# Substitutions in a minibinder against a TIGR02301 family protein

The target was a TIGR02301 family protein from *Pseudohoeflea suaedae*.

Target sequence: MFAFVGIGVVDAAKAQSVSTATPAEVTGATRYDKKLLRLAEILGSLQYLRNLCGETGESVWRETMEKLLDAEAPDDELRHERLTAGYNRGFRTFASVYTSCSDAAVEAEARYRGEGESLTADIVARYGN

Starting minibinder sequence: MLERIRRLLEIMAEAPERVARIFRAILRALEELEEEERRPPGPSGDDEEDEKDRLSRKMKFLEVISKLLFLFAADKPKRRRKRRKKR

This is the structural model for those sequences.
């Protein structure tokens, strides 16, 4: 029994509104989500490289990543999983290559810090305006 | 306020222009959020909870970004110096 007026809206909206969770929306067609994902990768890479070449047991990069997830994906499990996977991927990238602190590891850290600074500037510029 | 400004000046003196621009953008965003926090909630009490949640998420994000910028810039990249000609 269809006792509601907007039946076409519900059908179209159901298919189309649920379809507004289309791959484009779900994948975060925004450039912002791509920047967040790269930021997560950088954090994971720096977590490894700092512990390799800096203070052992440093967890500030992981803790900051957790706060980033809390701020950007509090109720979005898919986004949370994507960003977490990016963080872990960044960590594994260097964990699979460097087992001791070398000149190459130090230079990789410097490069990733520089990229992180530029990326943060870009994110803030778009977010604040 | 003075202490925050002094820290910014110290960072800007040591950091490239790119970092200084980021700090200015962060300060601007924080000033906007502080202004929003000072305003009483709208005439509706129900909207207070949603607006408060939105403001809280923005503040958390800006705090995270500020910390990241501090971490990226505060620890100078330590290059192991290649051996340079001694002169």
């Amino acid at each position: 029994m269809f006792a509601f007026v907007g039946i076409g809206v519900v059908d179209a909206a159901k298919a189309q509104s649920v379809s507004t969770a289309t791959p484009a929306e779900v994948t975060g067609a925004t450039r912002y989500d791509k920047k967040l994902l790269r930021l997560a990768e950088i954090l994971g890479s720096l977590q490894y490289l700092r512990n390799l070449c800096g203070e052992t047991g440093e967890s500030v990069w992981r803790e900051t990543m957790e706060k980033l997830l809390d701020a950007e994906a509090p109720d979005d499990e898919l986004r949370h999983e994507r960003l977490t996977a990016g963080y872990n991927r960044g960590f594994r990238t260097f964990a699979s290559v460097y087992t001791s602190c070398s000149d190459a590891a130090v230079e990789a850290e410097a490069r990733y810090r520089g990229e992180g600074e530029s990326l943060t500037a870009d994110i803030v510029a778009r977010y604040g305006n | 306020m003075l202490e925050r400004i002094r820290r910014l000046l110290e960072i800007m003196a040591e950091a490239p222009e790119r970092v200084a621009r980021i700090f200015r953008a962060i300060l601007r965003a924080l000033e906007e959020l502080e202004e929003e926090e000072r305003r009483p909630p709208g005439p509706s009490g129900d909207d207070e909870e949603d607006e408060k949640d939105r403001l809280s998420r923005k503040m958390k994000f800006l705090e995270v970004i500020s910390k990241l910028l501090f971490l990226f810039a505060a620890d100078k990249p330590k290059r192991r110096r290649k051996r340079r000609k001694k002169r």

All structures and all effects on binding described here were computational predictions rather than measurements.

## V19E/F72Y/A73K

The candidate V19E/F72Y/A73K ranked lower than the starting design. Binder F72, in helix 3, had sat among target L39, I42, L46, W61, R113, G116 and E117, while binder V19 and, marginally, A73 had met target E117. Tyrosine added a hydroxyl that may have suited this largely nonpolar pocket poorly, but the candidate could not be placed reliably, and the two new charges may also have mattered.

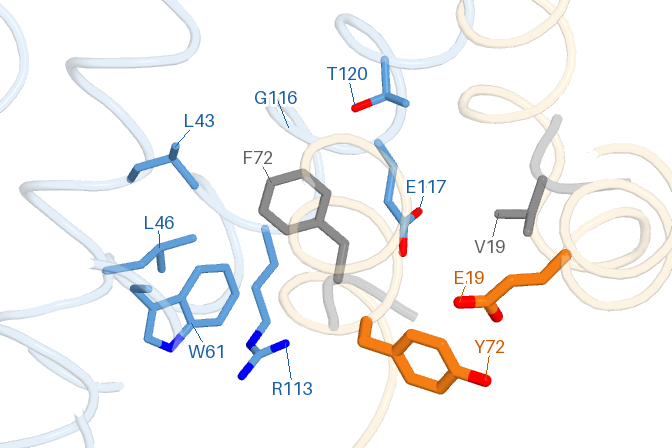
Binder F72Y and V19E overlaid on the earlier pose, with old side chains in gray, new ones in orange and target residues, including L46, W61 and E117, in blue. Here and below, any dashes link polar atoms that lie close in one sampled model; the text counts only contacts that most of the models share.

## K58F/L71D/P77S

K58F/L71D/P77S gave a predicted loss. Binder L71 had rested against target V60 and W61 and formed a backbone hydrogen bond to target R113, while binder K58 and P77 had contacted target Y127 and A110, respectively. The new binding mode was uncertain. Exchanging leucine for a carboxylate beside a hydrophobic patch was a plausible cause, although it was not tested alone.

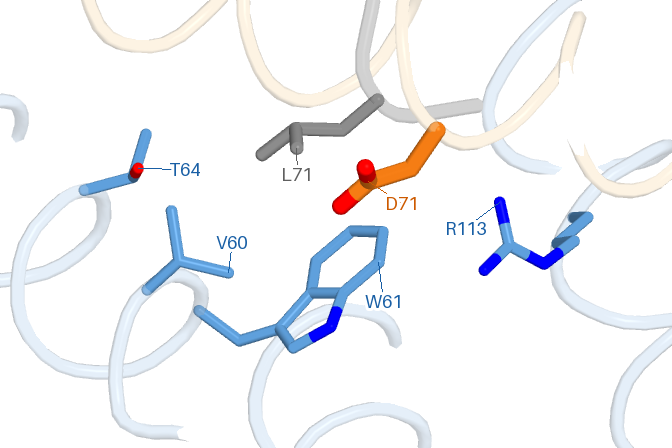
Binder L71D overlaid on the earlier pose, with target V60, W61, T64 and R113.

## L68K

On its own, L68K lowered the ranking. Binder L68, one helical turn from F72, had nestled against target L39, L43 and T64, and the lysine variant had no dependable placement. Burying a charge without a partner is costly, so this site probably needed a nonpolar side chain.

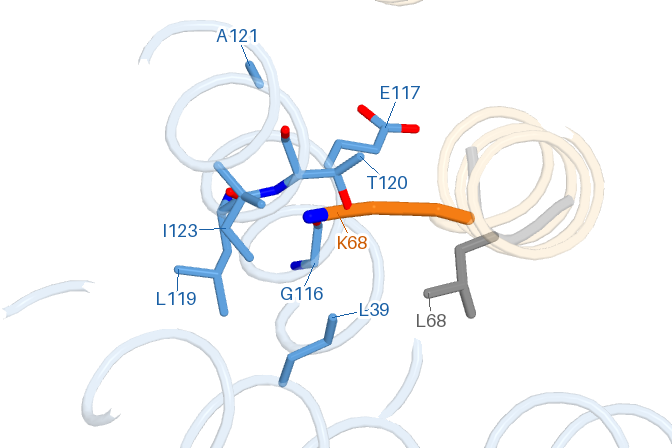
Binder L68K overlaid on the earlier pose, with target L39, T120 and I123.

## R80D

R80D left the ranking essentially unchanged. Neither arginine nor aspartate at this position in binder helix 4 made a lasting contact with the target, which may explain why charge reversal was tolerated even though the binder shifted. The substitution was not kept.

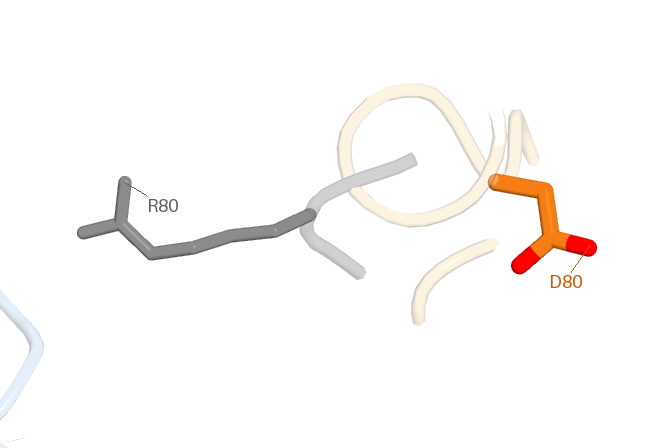
Binder R80D, with the old binder overlaid on the new pose and no target residue near enough to draw.

## K60H/F72M/D75E

K60H/F72M/D75E ranked about level with the starting design and was not retained. Besides the pocket residue F72, it altered binder K60, which had formed a salt bridge with target D70, and binder D75, which had paired with target R50 and R113. Methionine preserved hydrophobicity and glutamate preserved charge, perhaps limiting the effect, but the modelled complex was too uncertain to show which contacts survived.

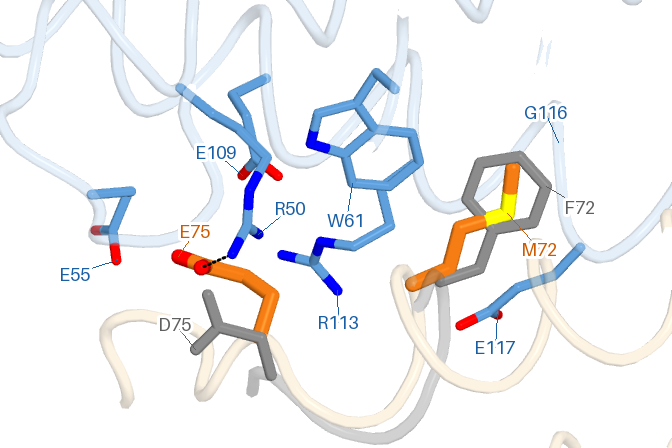
Binder F72M and D75E with target R50, W61, R113 and E117.

## I22N/K58R/F72R

A predicted loss followed from I22N/K58R/F72R. Binder I22, in helix 2, had lain against target A121 and V124, and binder K58 against target Y127. No reliable arrangement emerged afterwards. K58R was conservative, whereas F72R assigned a charge to a mostly hydrophobic pocket, making it a likely, though not isolated, contributor.

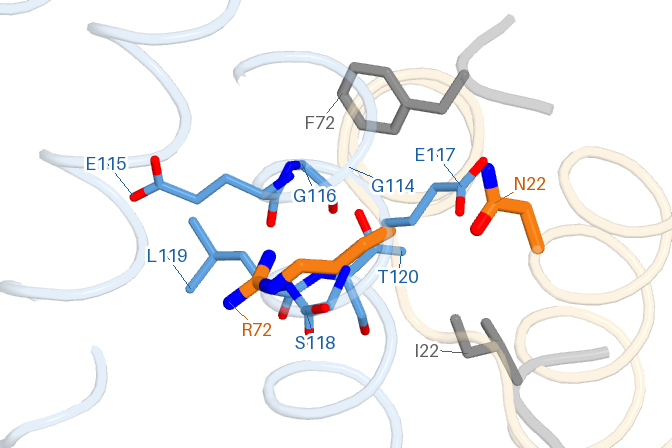
Binder F72R and I22N overlaid on the earlier pose, with target G116, E117 and T120.

## K60I

K60I made no appreciable difference to the ranking, and the starting design remained the best design so far. Isoleucine could not maintain the salt bridge from binder K60 to target D70, suggesting that this pair contributed little. The candidate's own contacts could not be assigned with confidence.

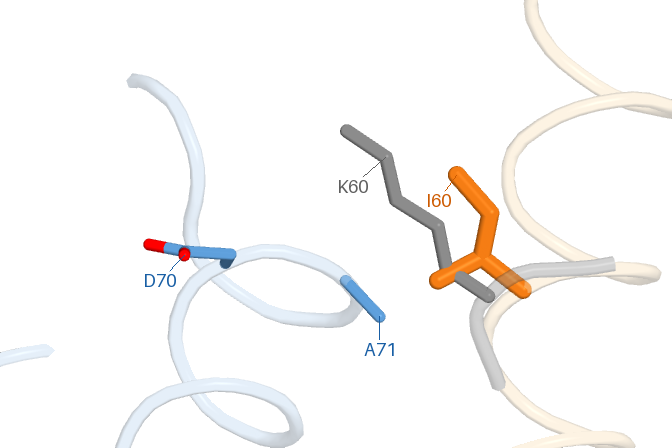
Binder K60I with target D70 and A71.

## I22E

I22E produced a large predicted gain and was carried forward. The binder's isoleucine had contacted target A121 and V124, whereas glutamate kept only A121. Nearby, binder R18 gained a salt bridge with target E117, and binder F72 extended its packing to target L43. A close approach of like charges between binder K67 and target K67 disappeared, as did the contact of binder F61 with target L68 and the salt bridge of binder D75 with target R113.

Since the glutamate gained no target partner itself, its benefit was probably indirect. It may have helped to orient binder R18 or allowed the helices to settle differently.

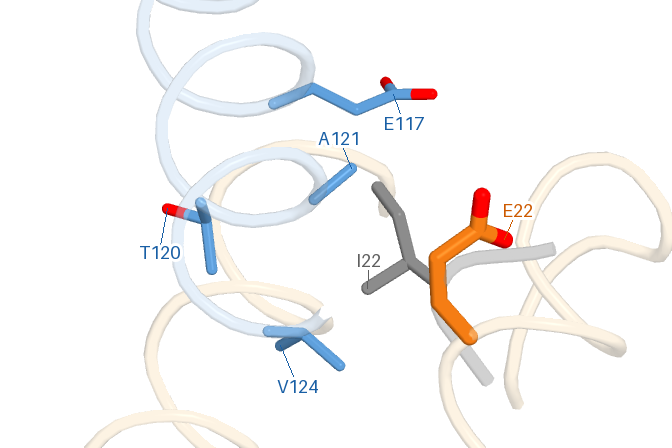
Binder I22E with target E117, T120, A121 and V124.

## F72Y/R79N/R81L

F72Y/R79N/R81L ranked far lower than the best design so far, which now carried I22E. In binder helix 4, R79 had only grazed target C53 and V106, and R81 had lacked a consistent partner. Binder F72, by contrast, had been enclosed by residues including target L39, I42, L43, L46 and W61. The added hydroxyl was therefore the likeliest cause, although the candidate yielded no trustworthy geometry to confirm it.

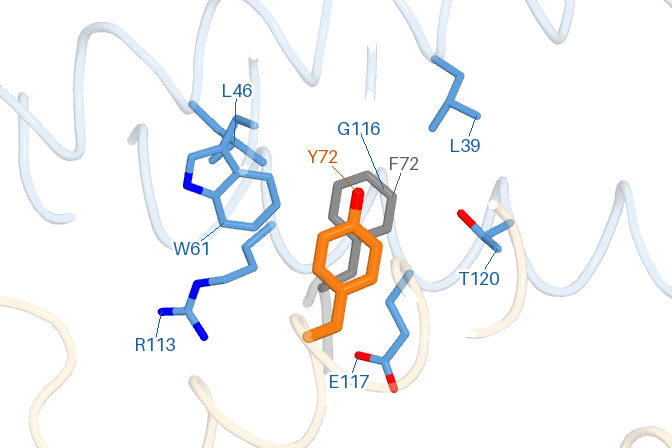
Binder F72Y with target L39, L46, W61 and T120.

## K58E/L69V/R84K

With K58E/L69V/R84K, the predicted loss was large. Binder E58 formed a hydrogen bond to target Y127, against which the lysine had packed. Binder L69 had leaned on target T120, but the shorter valine only skimmed T120 and V124, and binder position 84 lost its faint contacts with target D103 and E107.

Binder V19, I65 and L68 also lost contact with target E117, T120 and L43, respectively. Looser packing along helix 3 may thus have outweighed the new contacts of binder A29 with target Y127 and binder F61 with target L68.

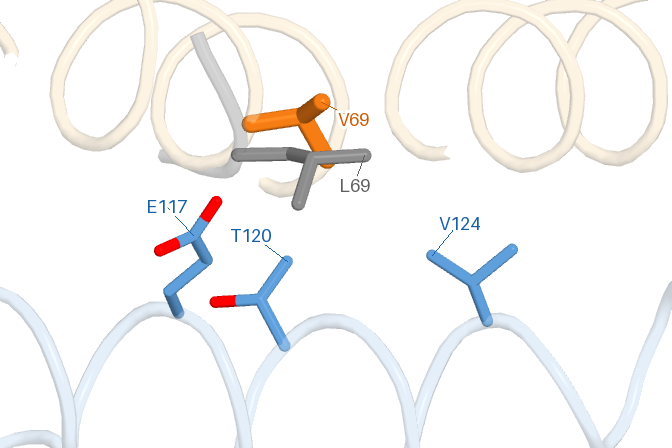
Binder L69V with target E117, T120 and V124.

## I26L/K76D/R79Y

I26L/K76D/R79Y ranked lower than the best design so far. Binder L26 kept the isoleucine's contact with target V124. K76D removed a positive charge near target R113, although the aspartate scarcely reached target R50, and binder Y79 spread over target R50, C53, G54 and E109. Elsewhere, binder K60 and L62 parted from target A71 and Y127, respectively. Several changes looked favorable, and the contacts did not clearly explain the loss.

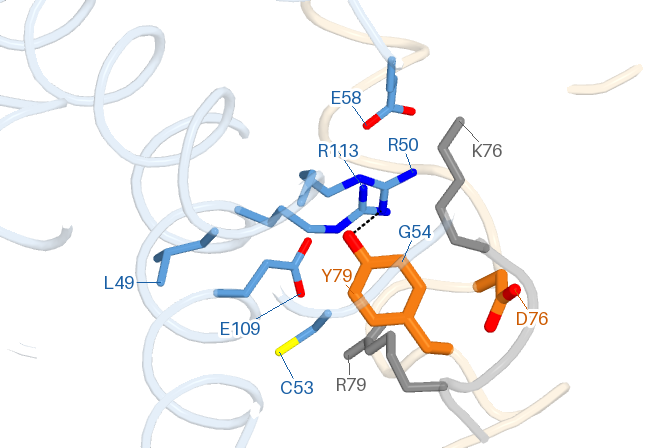
Binder R79Y and K76D with target R50, C53, G54, E109 and R113.

## R79E

The ranking held about steady with R79E, which was not adopted. The binder's arginine had merely brushed target C53 and V106, and glutamate found no persistent partner. Binder F72 lost its contact with target T120 without evident cost. As at position 80, charge in this part of helix 4 appeared to matter little.

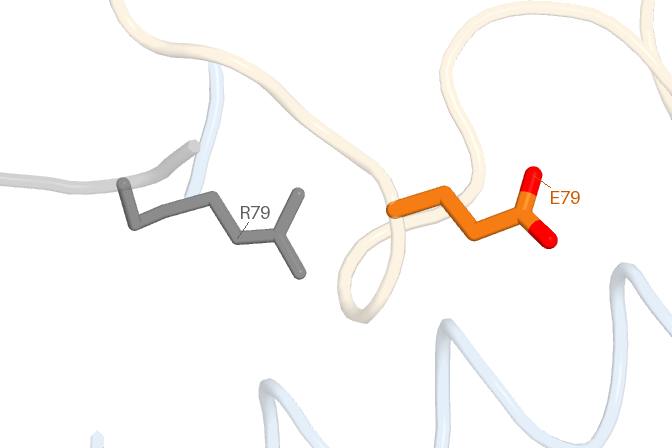
Binder R79E, with the old binder overlaid on the new pose and no target residue within drawing range.

## A25R/K60D/K76E

A25R/K60D/K76E ranked higher and became the best design so far, with all three substitutions joining I22E. In binder helix 2, A25 had hardly reached target V124, whereas the longer arginine lay against V124 and A125. In the loop after helix 3, binder K76 had been close to the like charge of target R113, and glutamate instead formed a salt bridge with target R50. Binder D60 kept only a trace of the lysine's contact with target A71.

Binder E22 also picked up target V124, and binder A29 met target Y127. Broader helix 2 packing and better charge matching could both have helped, but their shares could not be separated.

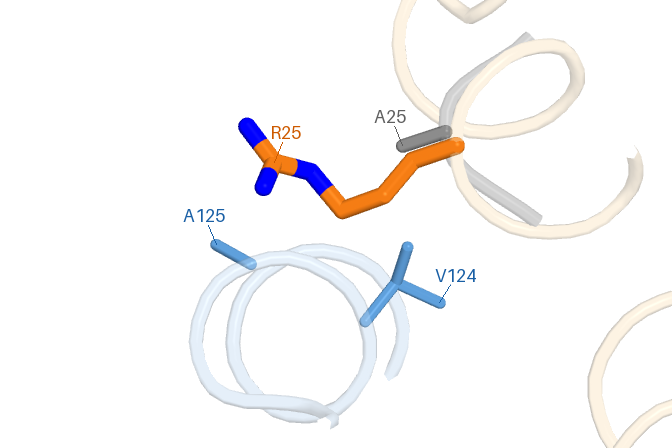
Binder A25R with target V124 and A125.

## I65F

I65F caused a large predicted loss. Binder I65, in helix 3, had rested on target T120, whereas phenylalanine reached target L39, L68, I123 and V124, and the binder moved. Binder F61, L69 and L71 gained contacts with target G128, A121 and T64, respectively, but binder E22, A29 and F61 lost theirs with target V124, Y127 and E72. Although its hydrophobicity matched the surroundings, the bulkier ring seemed to wedge the binder away from a better overall fit.

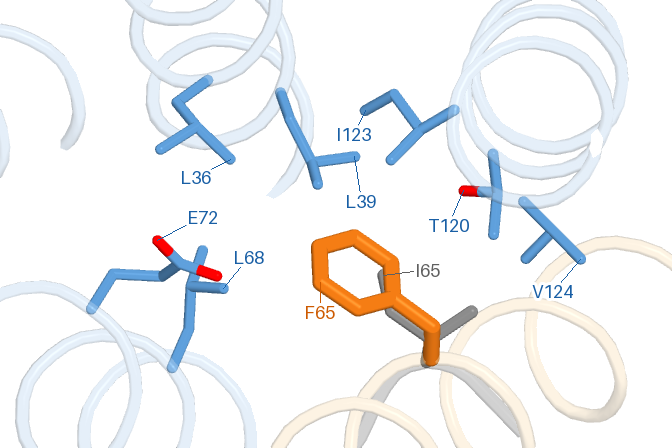
Binder I65F with target L39, L68, T120, I123 and V124.

## R57F/M59L/V64I

The ranking fell sharply with R57F/M59L/V64I. Binder R57 had contacted target P74 and formed a salt bridge with target D75, binder V64 had fitted against target K67 and L68, and binder M59 had had no regular partner. Removal of the salt bridge or crowding at position 64 could have been responsible, but the resulting complex was too poorly defined to tell.

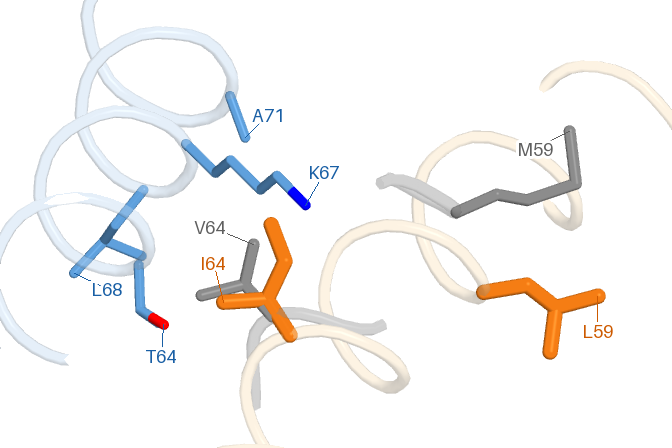
Binder V64I and M59L with target T64, K67, L68 and A71.

## F61A/L62P/E76D

F61A/L62P/E76D ranked far below the best design so far. Binder F61 had spanned target L68, E72, I123 and Y127, binder L62 had also met Y127, and binder E76 had paired with target R50. Alanine removed the aromatic ring, proline probably distorted helix 3, and aspartate shortened the acid's reach. Any of these could have contributed, and no credible placement was obtained.

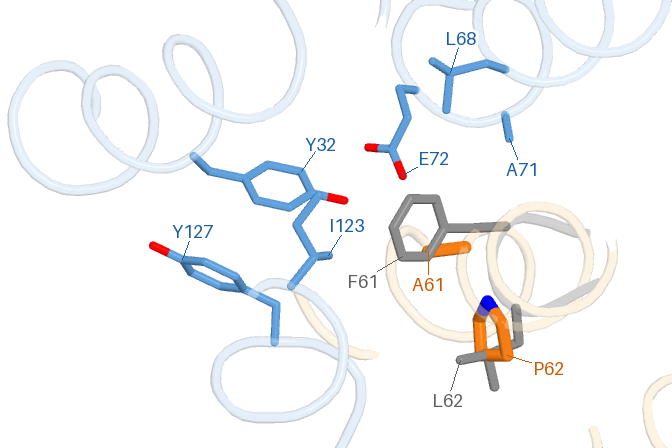
Binder F61A and L62P with target L68, E72, I123 and Y127.

## E22A/F72D/K78A

A large predicted loss accompanied E22A/F72D/K78A. Binder K78 had made no sustained contact, but binder E22 had lain against target A121 and V124, and binder F72 had filled the pocket beside target W61. With the new contacts unresolved, a small, charged aspartate at the pocket position seemed the main liability, possibly compounded by removal of the glutamate at 22.

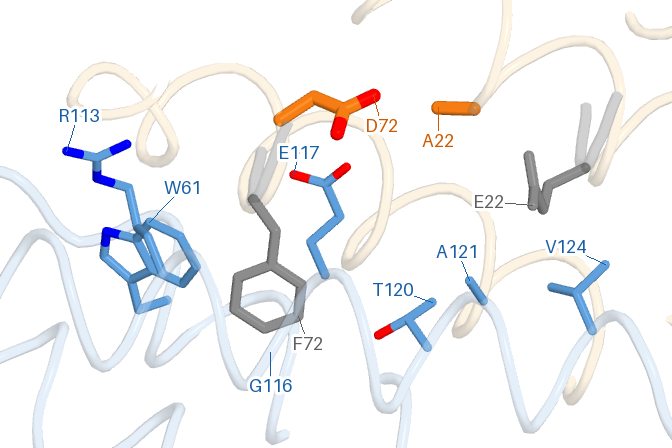
Binder F72D and E22A overlaid on the earlier pose, with target W61, E117, A121 and V124.

## R25V/F72K/R79M

R25V/F72K/R79M ranked much lower. Binder R25 had covered target V124 and A125, whereas binder R79 had made only glancing contact with target C53 and G54. The candidate's position on the target was uncertain. Lysine at 72 presumably faced the same cost of burying a charge as arginine and aspartate, and valine at 25 may have lacked the necessary reach.

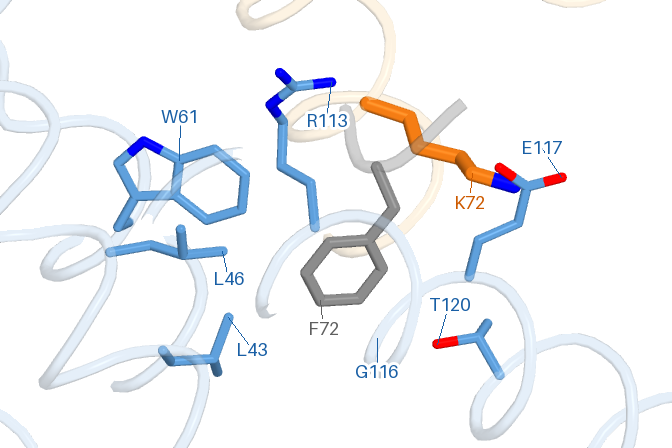
Binder F72K overlaid on the earlier pose, with target L43, L46, W61 and E117.

## E22K/K58L/F72Y

E22K/K58L/F72Y led to a steep predicted loss. Binder K58 had been only loosely in touch with target Y127, so the other substitutions were likelier causes, although no dependable structure resulted. E22K reversed a charge near the salt bridge between binder R18 and target E117. F72Y again added a hydroxyl at the pocket position, and every candidate containing it ranked lower, though none tested it alone.

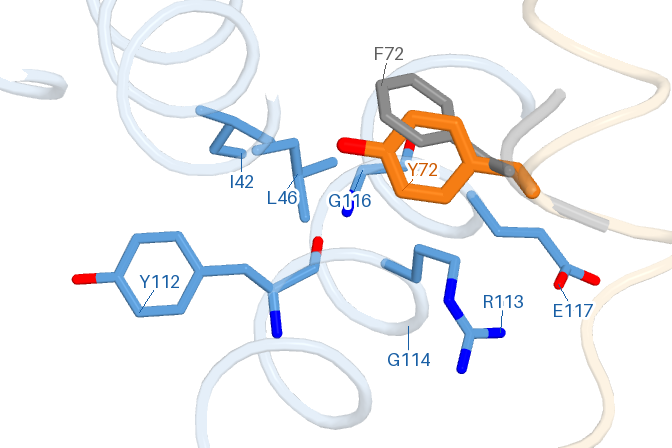
Binder F72Y overlaid on the earlier pose, with target I42, L46, R113 and E117.

## The I22E/A25R/K60D/K76E design

The best design overall carried I22E/A25R/K60D/K76E. It ranked far higher than the starting design, and its interface was predicted with confidence.

Final sequence: MLERIRRLLEIMAEAPERVAREFRRILRALEELEEEERRPPGPSGDDEEDEKDRLSRKMDFLEVISKLLFLFAADEPKRRRKRRKKR

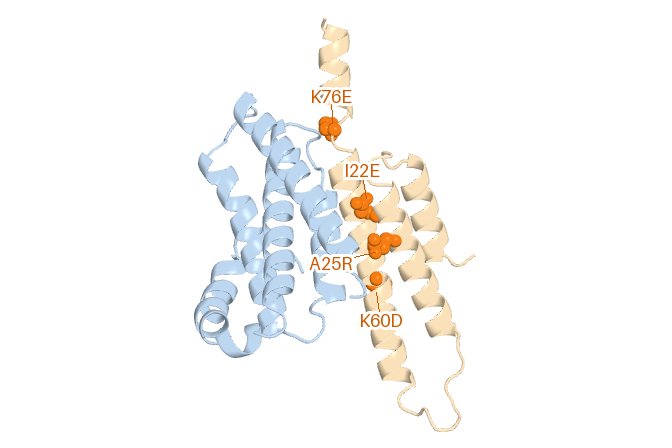
The whole final complex, with the target in pale blue, the binder in pale orange and side chains that differ from the start as orange spheres.

The predictions favored a hydrophobic face on binder helix 3, formed by F61, V64, I65, L68, L69 and L71 together with F72, which occupied the pocket lined by target L39, I42, L43, L46 and W61. Both gains left this face unaltered. Beside it, glutamate at binder position 22 was the best-supported substitution, accompanied by a salt bridge from binder R18 to target E117. A long side chain at 25 against target V124 and A125 and a glutamate at 76 facing target R50 were favored as a set with K60D, while binder R57 supplied a positive partner for target D75.

The predictions disfavored lysine at binder position 68 and an aromatic ring at 65, each tested alone. Combined substitutions argued less directly against charge or tyrosine at 72, aspartate at 71, smaller side chains at 61 and 69, and proline within helix 3. Charge reversal at the peripheral positions 79 and 80 was tolerated but offered no predicted gain.